# Mutating a minibinder against a Bacillus ArpU family transcriptional regulator

The surface that the binder covered on this Bacillus ArpU family transcriptional regulator was mostly helical. It combined an aromatic patch near the target's N-terminus with a neighbouring stretch rich in lysine and arginine.

Target sequence: MNQLSFFTYVGEKEIRPFVIEELKKYKVLRVRFQNQQERMEIGADILFPELRKIDAHELKYRQLHRAFEHALDREEQQILEMKYMSATELNDDYIYTVLGMKRGKFYRKRKSGILNFATALEMI

The starting design, a three-helix minibinder of 64 residues: NKLRRAMLALIAVLRGGPKNPISFHLRLRIALRMLRKALNGEEDEADIEDAKAAAAEADDDDDD

Predicted complex (target, then binder):
């Protein structure tokens, strides 16, 4: 580790907006990937060869999916899913109450989830 | 001293950042956003959220 490490000057709060951006991408790309898999299962790719092309969206989805599923514990996944990936914006009070957490634990787990997701994506 | 932190973060990226182009670009975006906010004097909602989270963690510790 060099003496002028990036993390000396950058904490979770500076990273958070960029992780949120990636989580919103993951939300959208999940739907795209599911639609692609459905078309391949019914053989649509034989009739429409353009649907078989591997593209940057599929690669990005796989990267995000691995990070979300394997770098996060269940509580971190639940928090990030409900807060940043839900269809409607849910307030924090509702989320931690439904998940059965104290408010402070909710924010501690949100912070660790954001940092773990960012680390898995090599953002940090 | 937000400006100093932003400039040092930028220098850290440029001097010895990760070799992965994706990570390099993301760290550069973070440092440049920090610099823009410091130069423009913009209120950072992340600071407000961070203070709220710290207060909540302190409340949990006091209750237990």
């Amino acid at each position: 580790m060099n003496q002028l490490s990036f993390f000396t000057y950058v904490g979770e709060k500076e990273i958070r907006p960029f992780v949120i951006e990636e989580l919103k991408k993951y939300k959208v790309l999940r739907v795209r990937f599911q639609n692609q898999q459905e078309r391949m299962e019914i053989g649509a790719d034989i009739l429409f060869p353009e649907l078989r092309k591997i593209d940057a969206h599929e690669l990005k989805y796989r990267q995000l999916h691995r990070a979300f599923e394997h770098a996060l514990d269940r509580e971190e996944q639940q928090i990030l899913e409900m807060k940043y990936m839900s269809a409607t914006e849910l307030n924090d009070d509702y989320i931690y109450t439904v998940l059965g957490m104290k408010r402070g634990k909710f924010y501690r787990k949100r912070k660790s989830g954001i940092l773990n997701f960012a680390t898995a994506l090599e953002m940090i | 001293n937000k400006l100093r932190r932003a400039m040092l973060a930028l220098i850290a990226v440029l001097r010895g950042g990760p070799k992965n182009p994706i990570s390099f670009h993301l760290r550069l975006r973070i440092a440049l956003r920090m610099l823009r906010k410091a130069l423009n004097g913009e209120e950072d909602e992340a600071d407000i959220e961070d203070a709220k989270a710290a207060a909540a963690e302190a409340d949990d510790d006091d209750d237990d």

All structures and effects here were computed, and none was measured at the bench. Mutations always refer to the binder, as do residues not marked as the target's.

## Helix 1 and the charged face of helix 3

The first mutant combined p.Ala12Val and p.Val13Ile, both against target Phe6, with p.Glu49Asn and p.Lys52Phe, at residues that had formed salt bridges with target Arg110 and Asp92, respectively. The predicted effect on affinity was strongly detrimental. No reliable binding mode emerged, so crowding and lost charge pairs were only possible explanations.

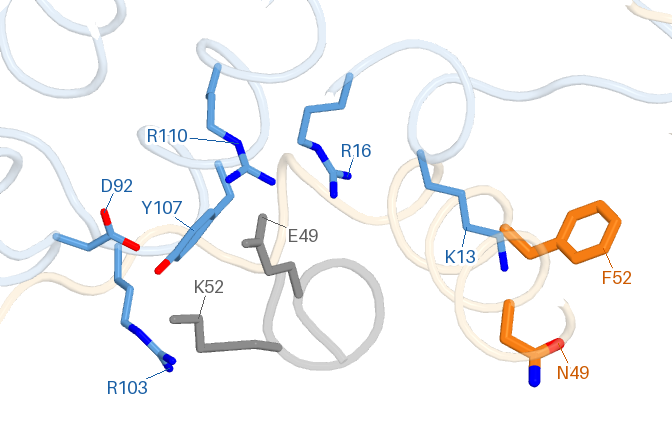
p.Glu49Asn and p.Lys52Phe laid onto the earlier pose near target Asp92 and Arg110, with old side chains gray, new ones orange and target residues blue. These views use one predicted model apiece and draw its polar contacts as dashes; the text follows the consensus of the predictions, so the two can differ.

Next came p.Leu8Asp, p.Arg29Tyr and p.Asp60Phe. Leu8 had rested on target Tyr9, Arg29 had reached target Phe18 and Glu21, and Asp60 had hydrogen-bonded to the backbone of target Gly104 and Lys105. Introduced together, they compromised predicted affinity. The complex could not be placed with confidence, though a carboxylate is generally a poor substitute for leucine against an aromatic ring.

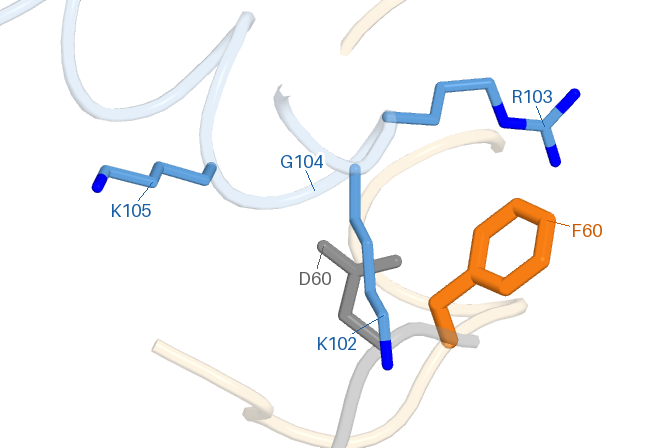
p.Asp60Phe beside target Lys102 through Lys105.

The third mutant carried p.Leu8Met by target Tyr9, p.Arg33Lys by target Pro17 and Phe18, p.Glu49Asp at the bridge to target Arg110, and p.Ala56Leu by target Arg103 and Tyr107. It was predicted to engage the target less tightly than the running best. Its pose was uncertain, which left the cause open, even though three mutations were chemically conservative.

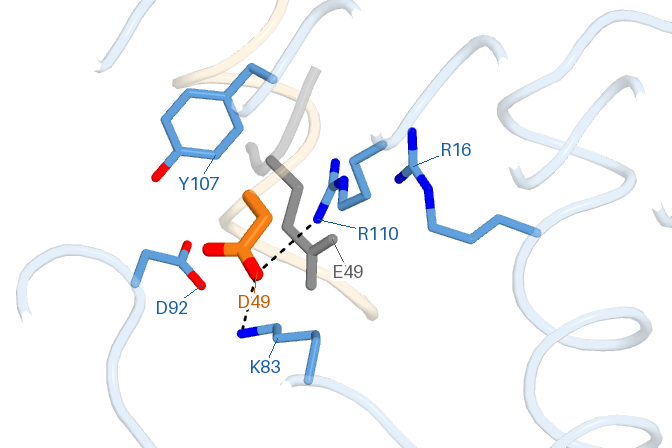
p.Glu49Asp near target Arg16, Lys83 and Arg110.

On its own, p.Glu57Leu replaced a helix 3 residue lying against target Gly104 and Arg108. Predicted affinity held, and the starting design stayed the running best. Leucine still leaned on target Arg108, suggesting that this contact needed no negative charge.

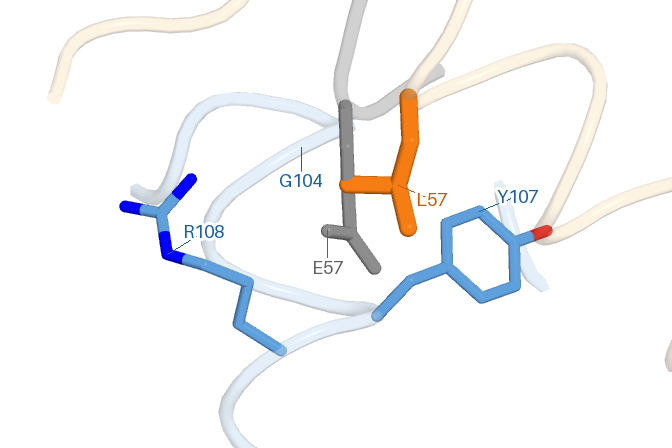
p.Glu57Leu with target Gly104, Tyr107 and Arg108.

## Helix 2 and its neighbours

In the next mutant, p.Arg33Met changed the residue over target Pro17 and Phe18, while p.Ala46Lys and p.Asp63Lys changed ones that had only grazed target Lys13 and Arg16, and target Lys102, respectively. The computed effect on affinity was detrimental. Met33 lay against target Glu14 and Phe18, Lys46 met target Lys13, and Lys63 found no lasting partner. Adding positive charge near a basic surface may have contributed.

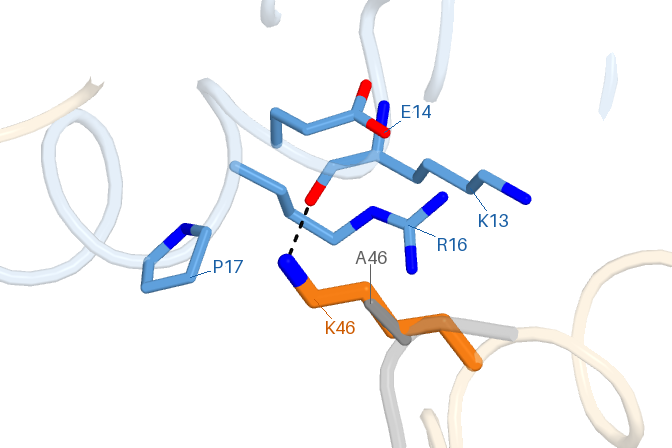
p.Ala46Lys near target Lys13, Arg16 and Pro17.

The single mutation p.Ile22Gln altered a helix 2 residue with no consistent target contact. It gave an improved predicted affinity and was carried forward. Glutamine made no stable contact either, so the interface did not explain the gain.

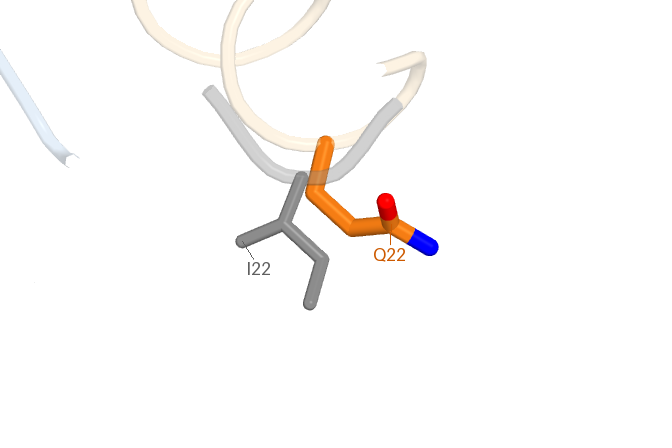
p.Ile22Gln, with no target residue near enough to draw.

Then p.Leu26Glu, p.Glu49Leu and p.Ala53Gly were combined. Leu26 had covered target Phe18 and Met123, Glu49 had paired with target Arg110, and Ala53 had sat against target Tyr107. This binder was expected to engage the target far less tightly than the running best. No dependable pose was found. Charge on a nonpolar patch, a missing salt bridge and a helix loosened by glycine were all plausible costs.

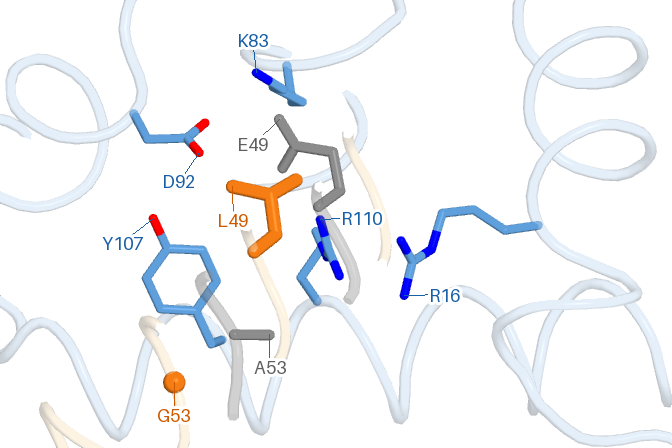
p.Glu49Leu and p.Ala53Gly near target Tyr107 and Arg110.

## Around the target's two termini

Another mutant joined p.Arg5Ala, p.Ala12Ser and p.Leu26Asn. Arg5 had bonded to the backbone of target Tyr9 and paired with target Glu14, while sitting near the like charge of target Lys13. Ala12 had touched target Ser5 and Phe6, and Leu26 target Phe18 and Met123. As a result of these mutations, predicted affinity increased, and all three were kept.

Ala5 only brushed target Tyr9, Ser12 retained target Ser5, and Asn26 retained target Met123. Meanwhile, Gln22 and Ser23 made new hydrogen bonds to the backbone of target Leu121, Glu122 and Ile124. A better fit along the target's C-terminus perhaps outweighed the lost contacts.

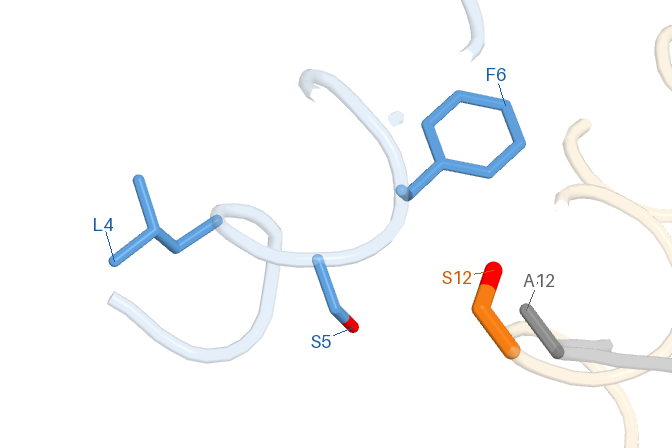
p.Ala12Ser beside target Leu4, Ser5 and Phe6.

The reversion p.Ser12Ala removed the hydroxyl from the residue against target Ser5. No effect on affinity was expected, and serine stayed. Alanine touched target Phe6 instead. Either small residue apparently served, so the preceding gain probably came from position 5, position 26 or both.

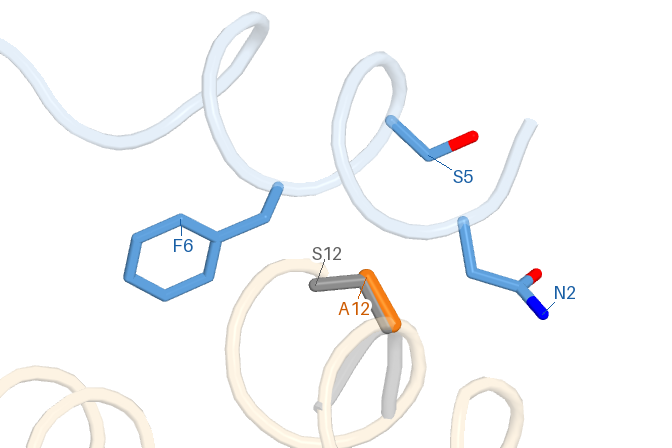
p.Ser12Ala beside target Ser5 and Phe6.

Across the interface, p.Asp47Leu and p.Asp50Tyr replaced two acids at target Lys13. They came with p.Ala56Arg, by target Arg103 and Tyr107, and p.Asp60Glu, at the backbone of target Gly104 and Lys105. Together they severely compromised modelled affinity. The binding mode was unresolved, but removing acids and adding arginine likely suited this basic surface poorly.

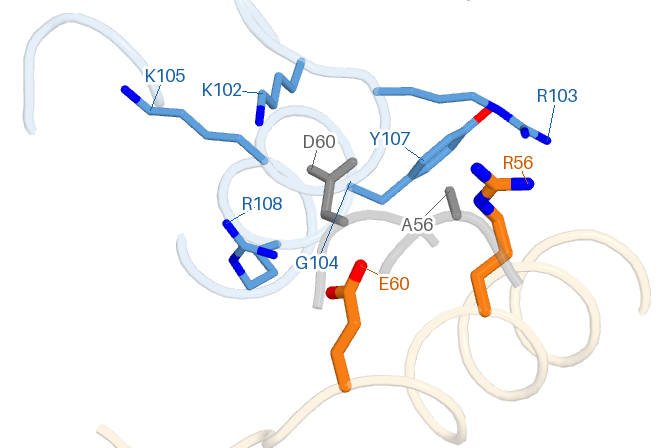
p.Asp60Glu and p.Ala56Arg laid onto the earlier pose near target Arg103, Gly104 and Tyr107.

The next set was p.Lys2Arg, p.Ala5Thr, p.Ser23Lys and p.Glu57Leu. Lys2 had lacked a regular partner, Ala5 had skimmed target Tyr9, Ser23 had bonded to the backbone of target Glu122 and Ile124, and Glu57 had met target Gly104 and Arg108. This binder was predicted to engage the target more tightly than the running best, and replaced it.

Thr5 settled against target Tyr9, Lys23 lay along target Glu122 and Ile124, and Glu49 gained a bridge to target Lys83. Arg2 stayed off the interface and Leu57 kept the same neighbours. Lysine plausibly suited the acidic end of the target, though its contribution was not isolated.

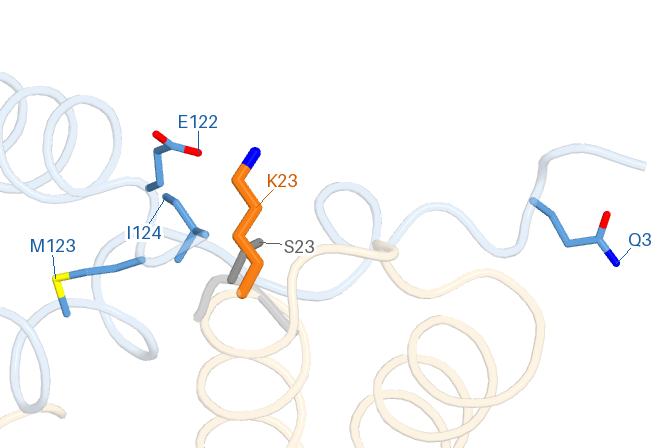
p.Ser23Lys with target Glu122, Met123 and Ile124.

## The aromatic patch

Four mutations followed: p.Ala9Val, p.Lys23Arg, p.Arg33Gln and p.Ala56Phe. Ala9 had lightly touched target Phe6, Tyr9 and Val10, and Lys23 had lain along target Glu122 and Ile124. Arg33 had covered target Pro17 and Phe18, and Ala56 target Arg103 and Tyr107. Predicted affinity decreased sharply. Val9 pressed closer to its neighbours, but the other three positions lost target Glu122, Pro17 and Tyr107, respectively. Extra bulk may have disturbed how the helices sat.

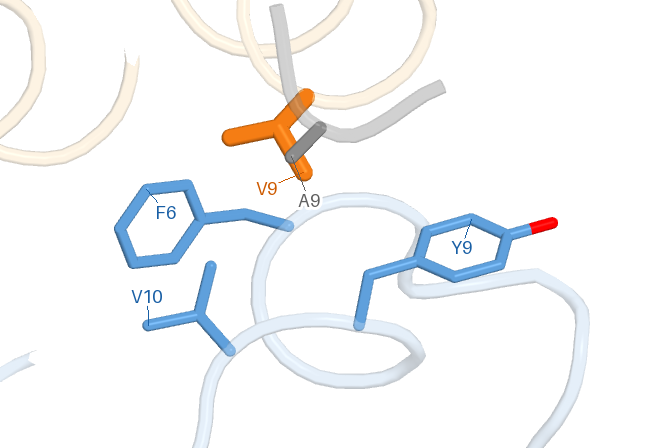
p.Ala9Val among target Phe6, Tyr9 and Val10.

Alone, p.Arg33His changed that same residue over target Pro17 and Phe18. The predicted effect on affinity was detrimental. Histidine reached only target Phe18, and farther away Asp59 lost its bridge to target Arg103 while Asp62 gained one to target Arg108. Arginine's long, flexible side chain probably fitted here better than a compact ring.

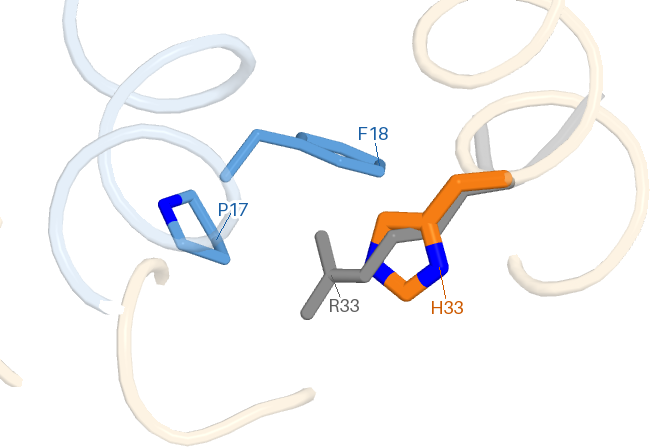
p.Arg33His beside target Pro17 and Phe18.

## The basic surface and the rim

One mutant brought together p.Asp47Asn, p.Asp50Met, p.Ala56Ile and p.Asp60Asn. Asp47 and Asp50 had formed salt bridges with target Lys13 and Arg16, Ala56 had touched target Arg103 and Tyr107, and Asp60 target Gly104. It was expected to engage the target far less tightly than the running best. No trustworthy pose resulted, and the loss of three acids again suggested poorer charge complementarity.

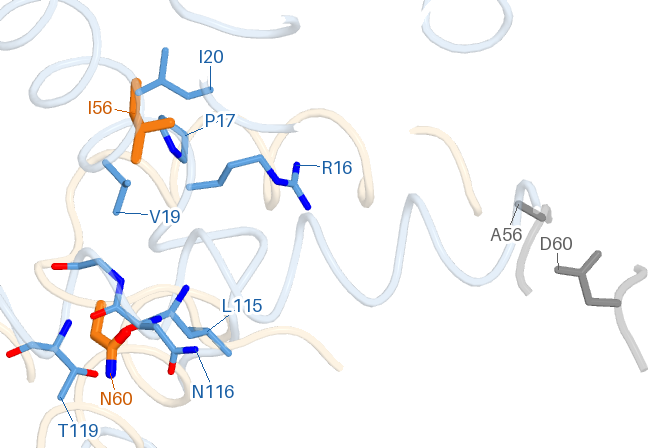
p.Ala56Ile and p.Asp60Asn laid onto the earlier pose, with target Arg16, Pro17, Ile20 and Phe117 among those drawn.

The reversions p.Ser12Ala, p.Lys23Ser and p.Asn26Leu came with p.Ala46Asp. Ser12 and Asn26 had only skimmed the target's termini, Lys23 had contacted target Glu122 and Ile124, and Ala46 had met target Arg16 and Pro17. Computed affinity decreased greatly. Ala12 regained target Phe6 and Leu26 target Phe18 and Met123, but Ser23 scarcely reached target Glu122, and Asp46 lacked the backbone hydrogen bond to target Arg16. The added nonpolar contact seemingly could not offset those losses.

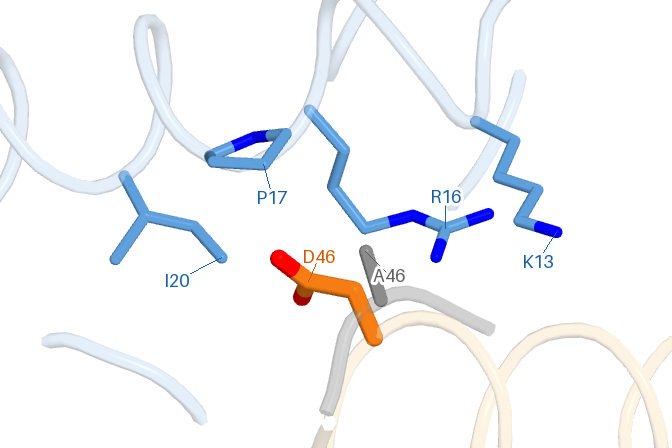
p.Ala46Asp near target Lys13, Arg16 and Pro17.

Next, p.Val13Thr and p.Arg15His changed residues on target Phe6 and Leu4, respectively. Alongside them, p.Glu49Arg replaced the partner of target Lys83 and Arg110, and p.Lys52Arg that of target Asp92. The modelled effect on affinity was detrimental. Arg49 paired with target Glu89 instead, Thr13 hardly reached target Phe6, and His15 and Arg52 had no lasting contacts. One new charge pair apparently did not compensate.

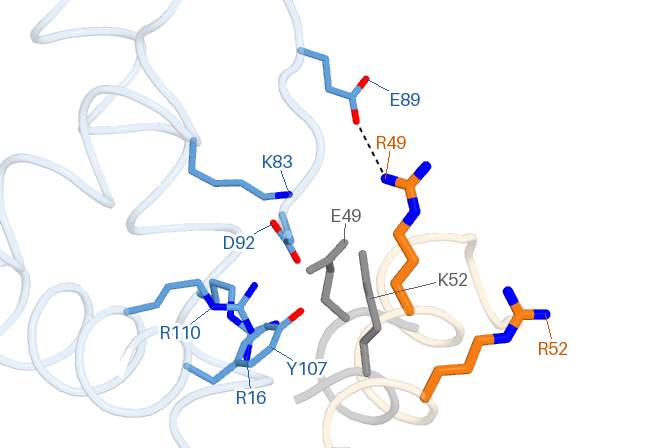
p.Glu49Arg and p.Lys52Arg near target Lys83, Glu89, Asp92 and Arg110.

The following mutant had p.Asn20Asp in the loop grazing target Glu122, p.Glu49Tyr at the bridges to target Lys83 and Arg110, and p.Ala53Ser on target Tyr107. Introduced into the binder, they compromised predicted affinity. Tyr49 hydrogen-bonded to target Asp92 and, like Ser53, touched target Tyr107. The lost bridges and repulsion between Asp20 and target Glu122 were likely costs.

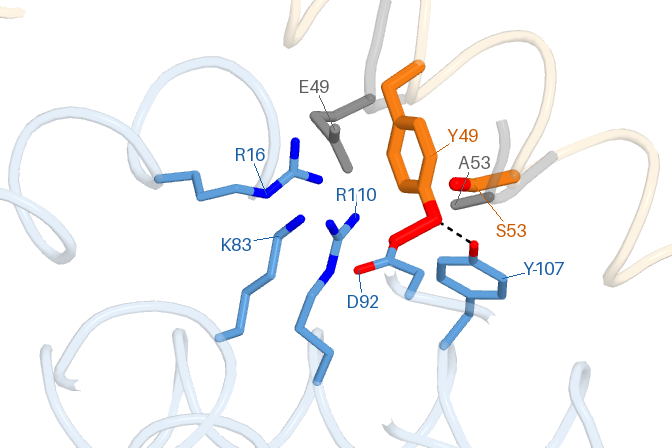
p.Glu49Tyr and p.Ala53Ser near target Asp92, Tyr107 and Arg110.

## Around target Phe18

In another mutant, p.Arg29Glu reversed a charge that had lain on target Phe18 and paired with target Glu21, while p.Ala51Arg and p.Ala54Gln changed helix 3 positions off the interface. This binder was predicted to engage the target more tightly than the running best, and all three mutations were kept.

Glu29 stayed on target Phe18 without the bridge, and Arg51 and Gln54 remained unpartnered. Asn26 gained a hydrogen bond to the backbone of target Met123, and Glu49 exchanged target Lys83 for target Arg16. A small repositioning may have helped, but the mutated residues' own contacts did not explain the gain.

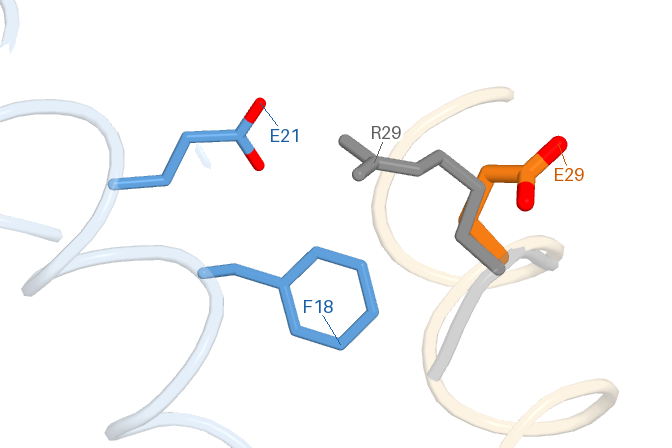
p.Arg29Glu with target Phe18 and Glu21.

The mutations p.Ala9Ile, p.Ser12Tyr and p.Ile30Val were then combined. Ala9 had grazed target Phe6, Tyr9 and Val10, Ser12 had touched target Tyr9, and Ile30 had spanned target Phe6, Glu14 and Phe18. Predicted affinity decreased steeply. Ile9 made fuller contact, Tyr12 stayed on target Tyr9, and Val30 traded target Glu14 for target Val10. However, Val13 lost target Phe6, and Arg27 lost target Phe7 and Ile124, as though a bulkier helix 1 had wedged its neighbours away.

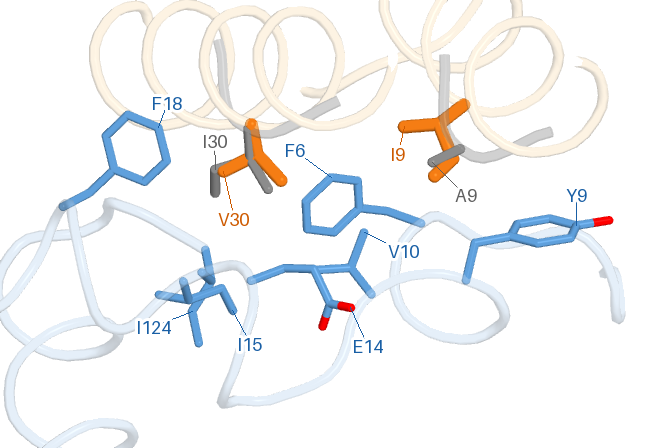
p.Ile30Val and p.Ala9Ile among target Phe6, Tyr9, Val10 and Phe18.

## The interface as a whole

The best design was the one that acquired p.Arg29Glu, p.Ala51Arg and p.Ala54Gln, and its predicted binding was far better than the starting design's. Relative to the start, it also carried p.Lys2Arg, p.Arg5Thr, p.Ala12Ser, p.Ile22Gln, p.Ser23Lys, p.Leu26Asn and p.Glu57Leu.

Final sequence: NRLRTAMLALISVLRGGPKNPQKFHNRLEIALRMLRKALNGEEDEADIEDRKAQAALADDDDDD

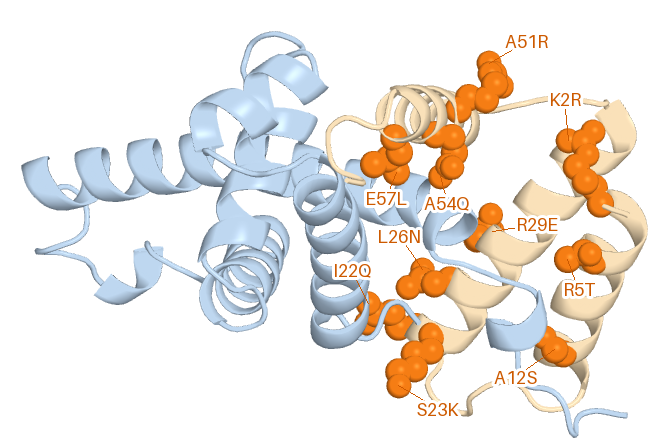
The final complex, with the target pale blue, the binder pale orange and side chains that differ from the start as orange spheres.

The predictions favored moderately sized, largely nonpolar side chains on the aromatic patch: Thr5 and Leu8 on target Tyr9, Val13 and Ile30 on target Phe6, and Met34 on target Val10. Long arginines completed that cover, with Arg27 on target Phe6 and Phe7 and Arg33 on target Phe18. At the target's C-terminus they favored polar Gln22 and Asn26 for backbone hydrogen bonds, with Lys23 alongside. On helix 3 they favored acids at 47, 49 and 50, facing target Lys13, Arg16 and Arg110.

The predictions argued against replacing Arg33, removing those acids, or enlarging Ala9 or Ala56. Only the first of these warnings was backed by a single mutation, and the others came from recurring patterns in combined mutants.